# Nanobody contacts on a Fusobacteriales CRISPR-associated protein

The binder, a nanobody, covered a short helix and the loop and strand that follow it on a CRISPR-associated protein from Fusobacteriales. This surface mixes charged side chains with small hydrophobic patches. All structures and binding effects here were computed, not measured.

Target, possibly one domain of the protein: MKHKVIVFLSHDLDDIQKNELKVKYGVEEIIFLPEDLQKIWSNVFCDENYVKDLEKLKIFMNNNLKEKDCIIAQGNWGYVYTLVTEAKKNGFIPLYGFSYRDGEDKIVNGEKVRISKFKHVKFMEY

Starting nanobody: QVQLQESGGGLVQAGGSLRLSCAASAAIFSNNNMGWYRQAPGKERAAAAAANTGGTSYAADSVKGRFTISRDNAKNTVYLQMNSLKPEDTAVYYCAAWDTRKLTIDYWGQGTQVTVSS

Structure prediction before any mutation:
């Protein structure tokens, strides 16, 4: 069965992540958010549009997926919670990338600064 | 035109091992992810294992720890080492190749039968 994934992220997927989705979740199509929805996902504001913008994301998800299709959702906690809850109700598989934080010290403007890097390990189900 | 050629299928007892081979042209091999799909009787074709051009491998949960995929760059050949075989591993196994930029399969082999008896 050919499955799809919608990516609710602020960054692209790499070849490692794509192959994991293909082999473990049967994903053969990746749906990125259109520009207007990507702006919403990347810039959640606590204003009068909060609920309306979240509803746009839910409608997009529900209109583009079938049972056992996936979402990847990482970002604003309230938006993620709502999308994950809706995904489970519709038989979608909500995923997040599990990563290890790997820290490195650097000197910036004469001060020691700890810079964090993240290494993808695998996708996990919510 | 045969662009991917599987070999090494056959009958094996449960608990046994088998190694599948897939020979590819140099052009297909060097530029693509390579993998093995399987189709059990009455089931849809599904991914079992894959390896990217850099040698990173992936396995479906159903075969993780039992199947190992590897690539031999000198022979333009991908292998599937299948250990601790179970009757549910009975399927036609297909070699596949796809562009690193996409998920859709560009090339399929003709398939090789693996039958695991109790």
């Amino acid at each position: 069965m050919k499955h799809k994934v919608i990516v609710f992220l602020s960054h692209d997927l790499d070849d490692i992540q794509k192959n994991e989705l293909k082999v473990k979740y049967g994903v053969e199509e990746i749906i990125f958010l259109p520009e207007d929805l990507q702006k919403i996902w990347s810039n959640v504001f606590c204003d009068e549009n909060y609920v309306k913008d979240l509803e746009k994301l839910k409608i997009f998800m529900n209109n583009n997926l079938k049972e056992k299709d996936c979402i990847i959702a990482q970002g604003n906690w309230g938006y993620v919670y709502t999308l994950v809850t809706e995904a489970k109700k519709n038989g979608f598989i909500p995923l997040y990338g599990f990563s290890y934080r790997d820290g490195e010290d650097k000197i910036v403007n004469g001060e020691k600064v700890r810079i964090s890097k993240f290494k993808h390990v695998k996708f996990m189900e919510y | 035109q045969v662009q991917l050629q599987e070999s090494g299928g056959g009958l094996v007892q449960a608990g046994g091992s088998l190694r599948l081979s897939c020979a590819a042209s140099a052009a297909i091999f060097s530029n693509n992810n390579m993998g093995w799909y399987r189709q059990a009787p009455g089931k849809e074709r599904a991914a079992a294992a894959a390896a990217n051009t850099g040698g990173t491998s992936y396995a479906a949960d159903s075969v993780k720890g039992r199947f190992t995929i590897s690539r031999d760059n000198a022979k333009n050949t991908v292998y599937l080492q299948m250990n601790s075989l179970k009757p549910e591993d009975t399927a036609v196994y297909y070699c596949a190749a796809w562009d690193t930029r996409k998920l859709t399969i560009d090339y399929w082999g003709q398939g090789t039968q693996v039958t695991v008896s109790s």

Numbering is sequential along each chain, with no antibody scheme. Residues cited up to 30 are the target's, and higher ones are the binder's.

At the start, binder Asn33 (CDR1) hydrogen-bonded to target Asp15 and Asn19, and Tyr58 (CDR2) lay along the helix. In CDR3, Trp98 met target Asn19 and Lys22, while Leu103 sat between helix and strand.

## CDR2 and CDR3 around the helix

The S57T/K102R mutant was predicted to bind worse than the start. Neither Ser57 in CDR2 nor Lys102 in CDR3 had held a steady contact, so the contacts did not explain why the mutant lacked a reliable pose.

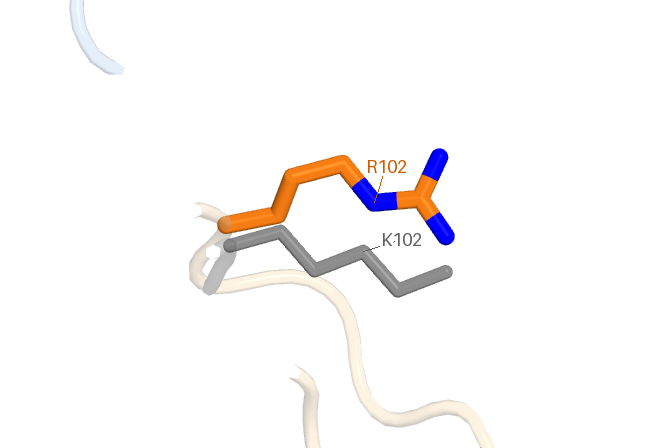
K102R, with no target residue near enough to draw; close-ups show old side chains in gray, new ones in orange and target residues in blue. Each close-up shows one of several predicted models, with close polar atoms joined by dashes; the text follows the consensus of the predictions, so the two can differ.

With A50Y/I105W, modelled association was disfavored relative to the start. Ala50 in CDR2 had grazed target Val23, and Ile105 in CDR3 had grazed Lys22. The two aromatic replacements may have crowded the helix, though the pose was too uncertain to tell.

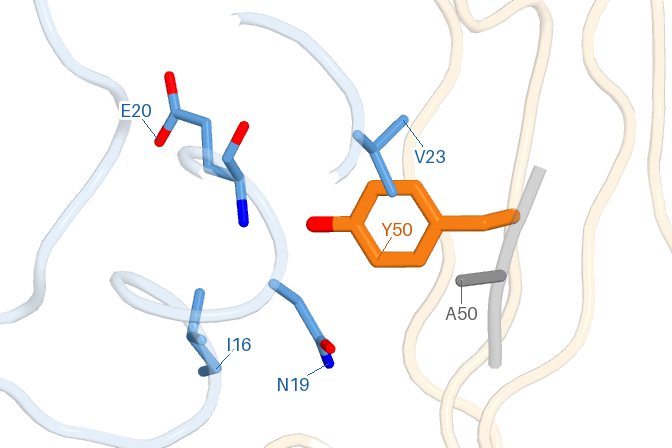
A50Y with target Ile16, Asn19, Glu20 and Val23.

Also built from the start, S57T/L103I was predicted to be much the stronger binder and became the best design so far. Thr57, like serine, made no steady contact. Ile103 kept leucine's backbone hydrogen bond to target Lys22 and its packing against Lys22, Val27, Glu28 and Ile30, but not Lys18 or Glu29. Framework Tyr37 newly met Lys22. Isoleucine's branching may have seated the loop better, although neither swap was tested alone.

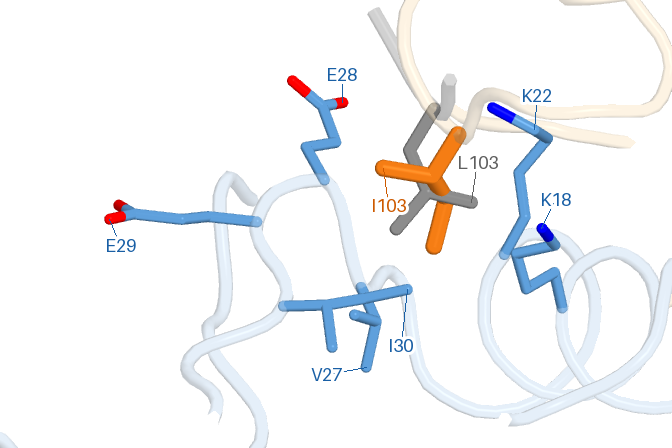
L103I among target Lys18, Lys22, Val27, Glu28, Glu29 and Ile30.

In simulations, the CDR3 mutant W98H/R101I bound far less favorably than the best design so far and had no dependable placement. Trp98 had hydrogen-bonded to target Asn19 and leaned on Lys22, whereas Arg101 only brushed Lys18. Histidine's smaller ring probably could not do both of tryptophan's jobs.

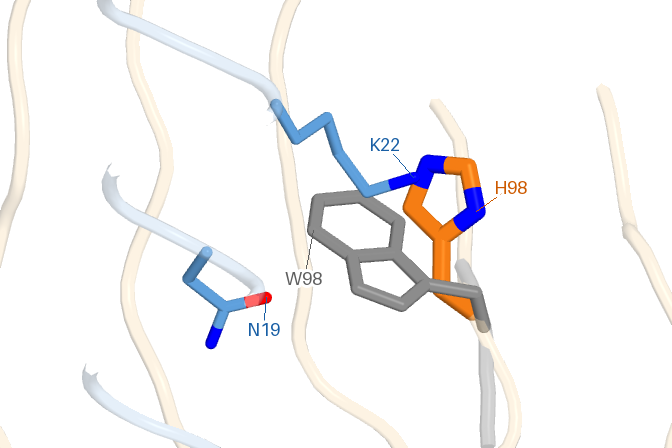
W98H overlaid on the earlier pose, with target Asn19 and Lys22.

N52S/K102R was predicted to leave the nanobody a far poorer binder. Asn52 in CDR2 had only skimmed target Asp15, Ile16 and Asn19, and Lys102 had skimmed Lys18. Such light contacts gave little explanation for the loss of a clear pose.

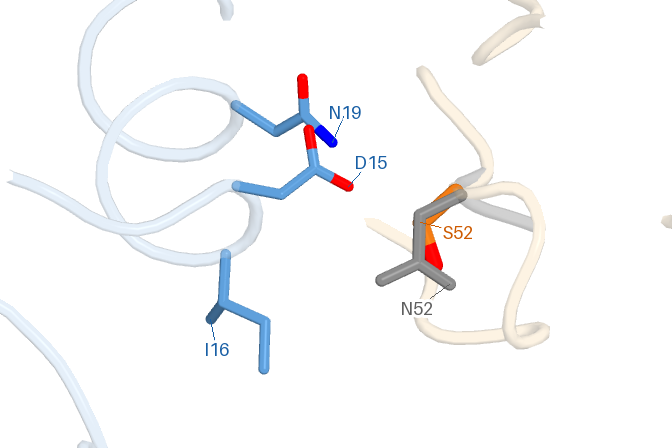
N52S near target Asp15, Ile16 and Asn19.

W98Q/I103E brought a large loss in predicted affinity, with no trustworthy pose. Glutamine removed the ring that had covered target Lys22. Glutamate put a negative charge where Ile103 had met hydrophobic Val27 and Ile30 and acidic Glu28. Either change could have been costly.

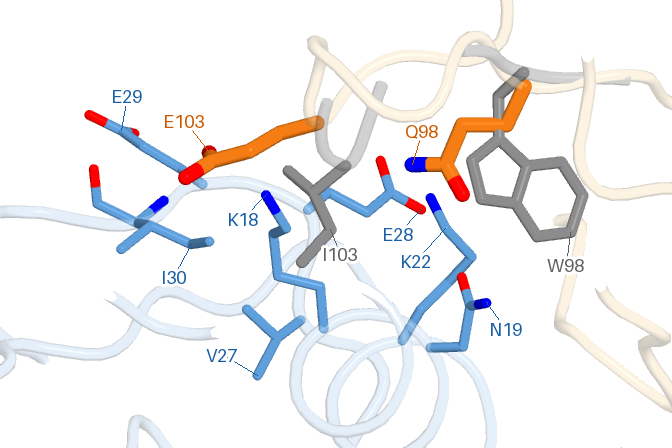
W98Q/I103E overlaid on the earlier pose, with target residues including Asn19, Lys22, Val27 and Ile30.

## The helix face under CDR2

The N52D/Y58M mutant was predicted to bind worse. Asp52 placed a negative charge near target Asp15, a likely repulsion. Met58 kept tyrosine's contacts with Asn19, Glu20 and Val23 but lost Ile16, while binder Ile105 settled against Lys22.

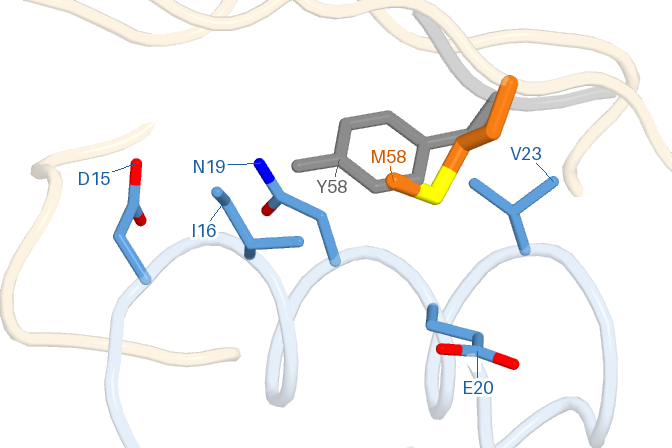
Y58M with target Asp15, Ile16, Asn19, Glu20 and Val23.

For Y58Q/I105V, computed association was favored, making this the best design so far. Gln58 also gave up target Ile16 and kept Asn19, Glu20 and Val23, so that loss alone was unlikely to explain the previous result. Val105 still only grazed Lys22. Binder Asn33 lost its bond to Asp15, but Tyr37 gained hydrogen bonds to Lys22 and Glu28, plus packing on Glu28. The benefit may have come from this shift toward the framework.

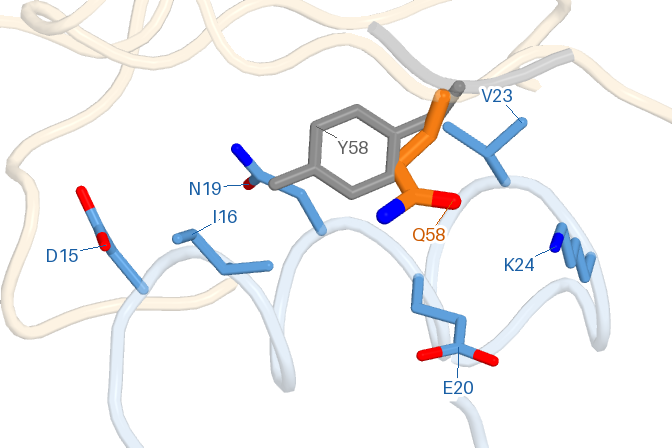
Y58Q along the target helix, including Ile16, Asn19, Glu20 and Val23.

Built on that design, T56I/Q58L was neither stronger nor weaker in the predictions and was not kept. In CDR2, Ile56 rested on target Ile16 as threonine had. Leu58 held Asn19 and Glu20 but lost Val23, and binder Asn52 lost its packing on Asp15. Extra hydrophobicity apparently added nothing overall.

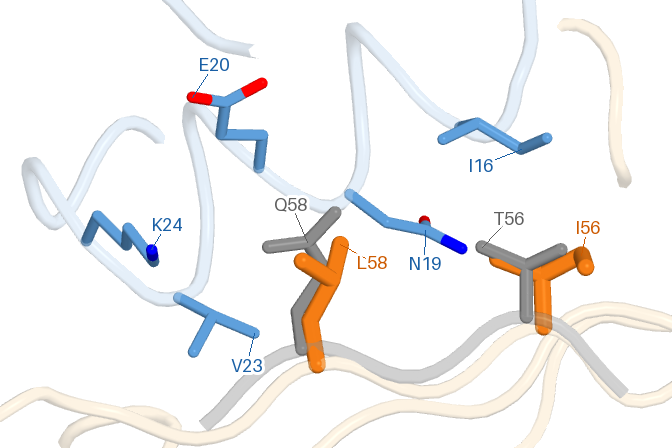
T56I/Q58L with target Ile16, Asn19, Glu20, Val23 and Lys24.

## Around target Asp15, Ile16 and Lys18

In simulations, N33Y/T100Y bound far less favorably and found no convincing pose. Asn33 had hydrogen-bonded to target Asn19. Thr100 in CDR3 had sat against Asp15, with its backbone bonded to Lys18. Two tyrosines were probably too bulky for these close polar contacts.

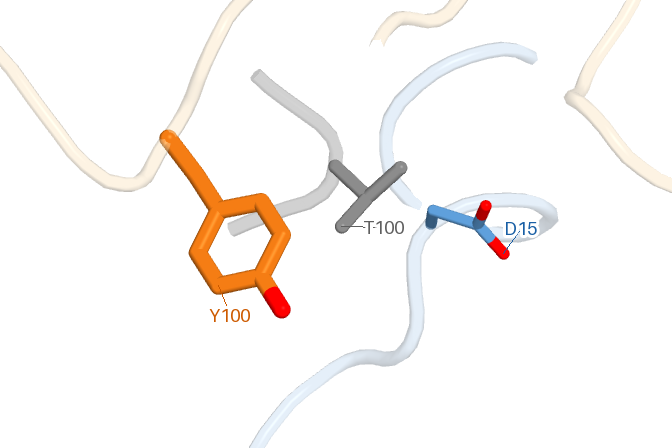
T100Y overlaid on the earlier pose, beside target Asp15.

N52F/K102L was predicted to make a much poorer binder. Asn52 had been packed against target Asp15, while Lys102 hardly reached Lys18. The mutant's placement was unresolved, but a nonpolar ring would plausibly suit that carboxylate poorly.

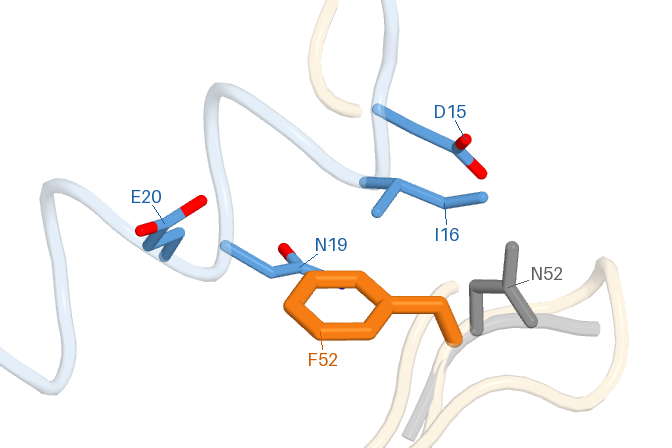
N52F overlaid on the earlier pose, with target Asp15, Ile16, Asn19 and Glu20.

T56Y/K102S left predicted affinity about level and was set aside. Tyr56 stayed on target Ile16, and Ser102 remained marginal to Lys18. Binder Glu44 and Gln58 gained hydrogen bonds to the backbones of Lys2 and Ile16, respectively. Gln58 lost Val23 and Thr100 lost Asp15, perhaps cancelling those gains.

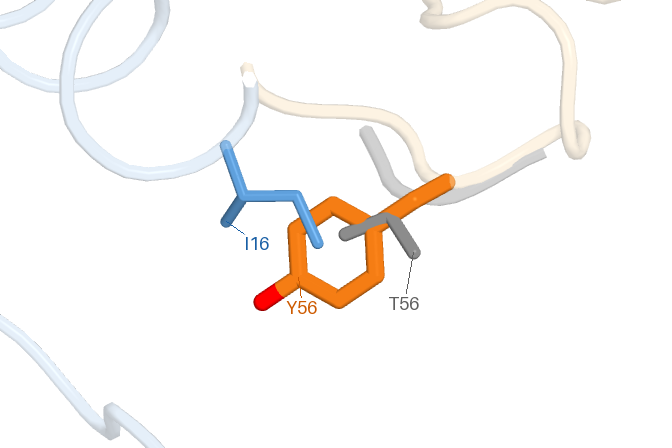
T56Y beside target Ile16.

The A50Y/K102Q mutant was predicted to bind worse. Tyr50 added target Val23 to alanine's contact with Asn19, and Gln102 stayed peripheral to Lys18. Binder Asn33 regained its bond to Asp15, but Asn52 lost Asp15, Gln58 lost Asn19 and Thr100 lost its backbone bond to Lys18. The ring seemed to gain contact at its neighbors' expense.

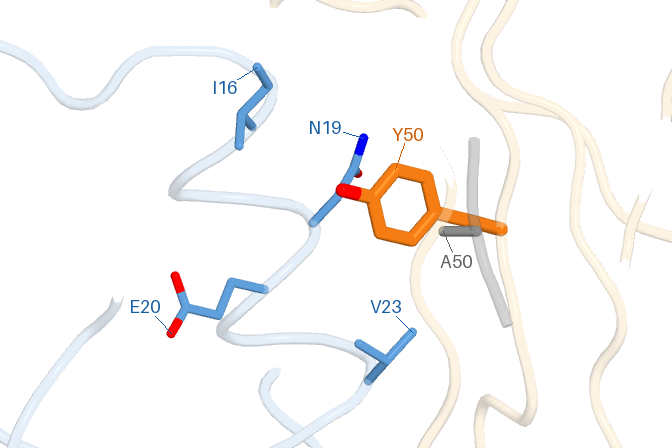
A50Y against target Ile16, Asn19, Glu20 and Val23.

With N52W/R101Y, modelled association was strongly disfavored and no credible pose emerged. Tryptophan replaced a compact amide against target Asp15, and tyrosine replaced an arginine whose backbone had bonded to Lys18. Crowding was plausible, although size alone could not explain position 52, where the serine mutant had also fared badly.

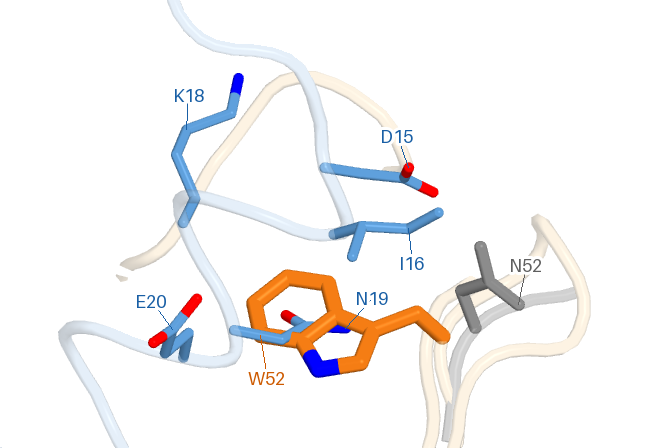
N52W overlaid on the earlier pose, with target residues including Asp15, Ile16 and Asn19.

## Along the helix to the strand

N33D/Q58V was computed to be about as strong a binder and was not adopted. Asp33 kept the hydrogen bond to target Asn19 and packed against Asp15 despite their like charges. Val58 added Lys24 to glutamine's contacts. The new packing may have offset binder Tyr37 losing Glu28 and Thr100 losing its bond to Lys18.

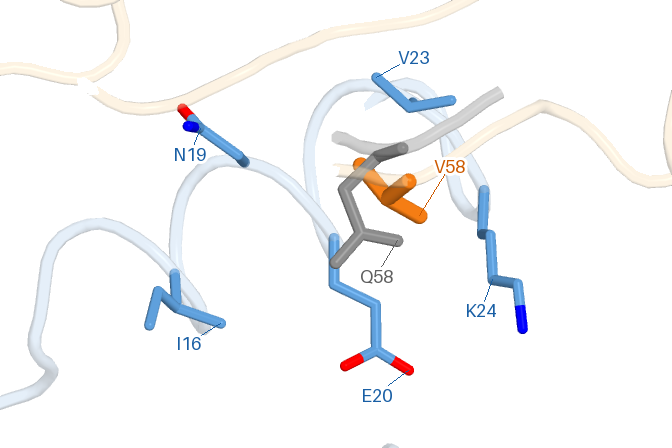
Q58V with target Ile16, Asn19, Glu20, Val23 and Lys24.

In simulations, the CDR3 mutant R101H/T104S bound about as favorably as the best design so far, which stayed in place. His101 preserved the hydrogen bond to target Lys18, as a backbone bond needs no particular side chain. Ser104, like threonine, scarcely met Glu28.

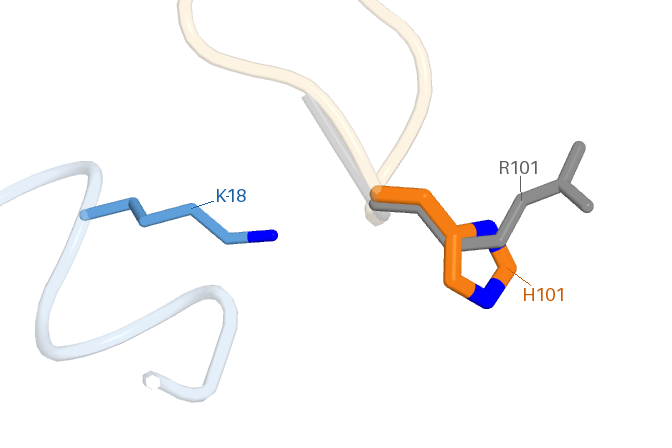
R101H beside target Lys18.

Q58R/T100R was predicted to leave a far poorer binder, with no well-defined pose. Gln58 had lain on target Asn19, Glu20 and Val23, and Thr100 against Asp15. Despite those acidic partners, the long arginines may have fitted badly or been repelled by nearby Lys18 and Lys24.

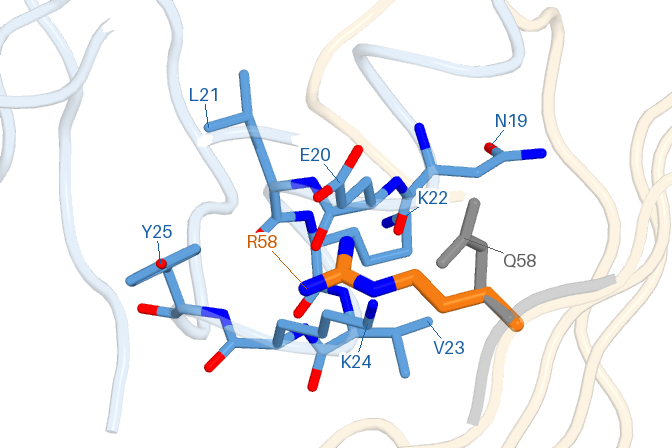
Q58R overlaid on the earlier pose, with target residues including Asn19, Glu20, Val23 and Lys24.

Q58I/I103L gave a loss in predicted affinity. Ile58 added target Lys24, as valine had. Leu103 kept the backbone bond to Lys22 and most of isoleucine's packing, but dropped Glu29, which Ile103 had reached in the best design so far. Binder Tyr37 lost its packing on Glu28, and Thr100 its bond to Lys18. This was consistent with a preference for Ile103, without isolating it.

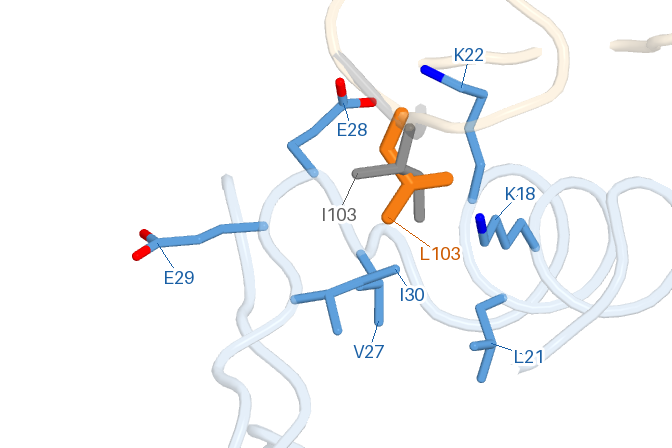
I103L among target residues including Lys18, Lys22, Val27, Glu28 and Ile30.

## The interface as a whole

The best design overall carried S57T/Y58Q/L103I/I105V. It was predicted to bind far better than the start, with a confidently modelled interface.

Final nanobody: QVQLQESGGGLVQAGGSLRLSCAASAAIFSNNNMGWYRQAPGKERAAAAAANTGGTTQAADSVKGRFTISRDNAKNTVYLQMNSLKPEDTAVYYCAAWDTRKITVDYWGQGTQVTVSS

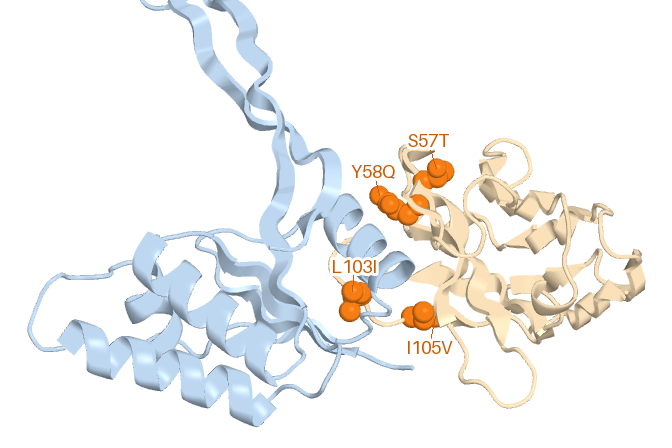
The final complex, with the target in pale blue, the binder in pale orange and side chains that differ from the start as orange spheres.

With every swap tested in a pair, preferences at single positions remain inferences. The predictions favored a branched hydrophobic side chain at binder 103, preferably isoleucine, against target Lys22, Val27 and Ile30. They also favored aromatic hydrogen-bonders around that lysine: Trp98 reaching Asn19, and Tyr37 reaching Glu28.

Along the helix, they favored compact polar residues at binder 33, 52 and 100, particularly Asn52, and a small residue at 50. Glutamine suited 58, with leucine or valine tolerated. Position 56 accepted larger side chains over target Ile16, and His101, Ser102 and Ser104 appeared in level mutants.

The predictions argued against replacing Trp98 or Asn52, putting an acid at 103, placing aromatic rings at 33, 50 or 100, and introducing arginine at both 58 and 100.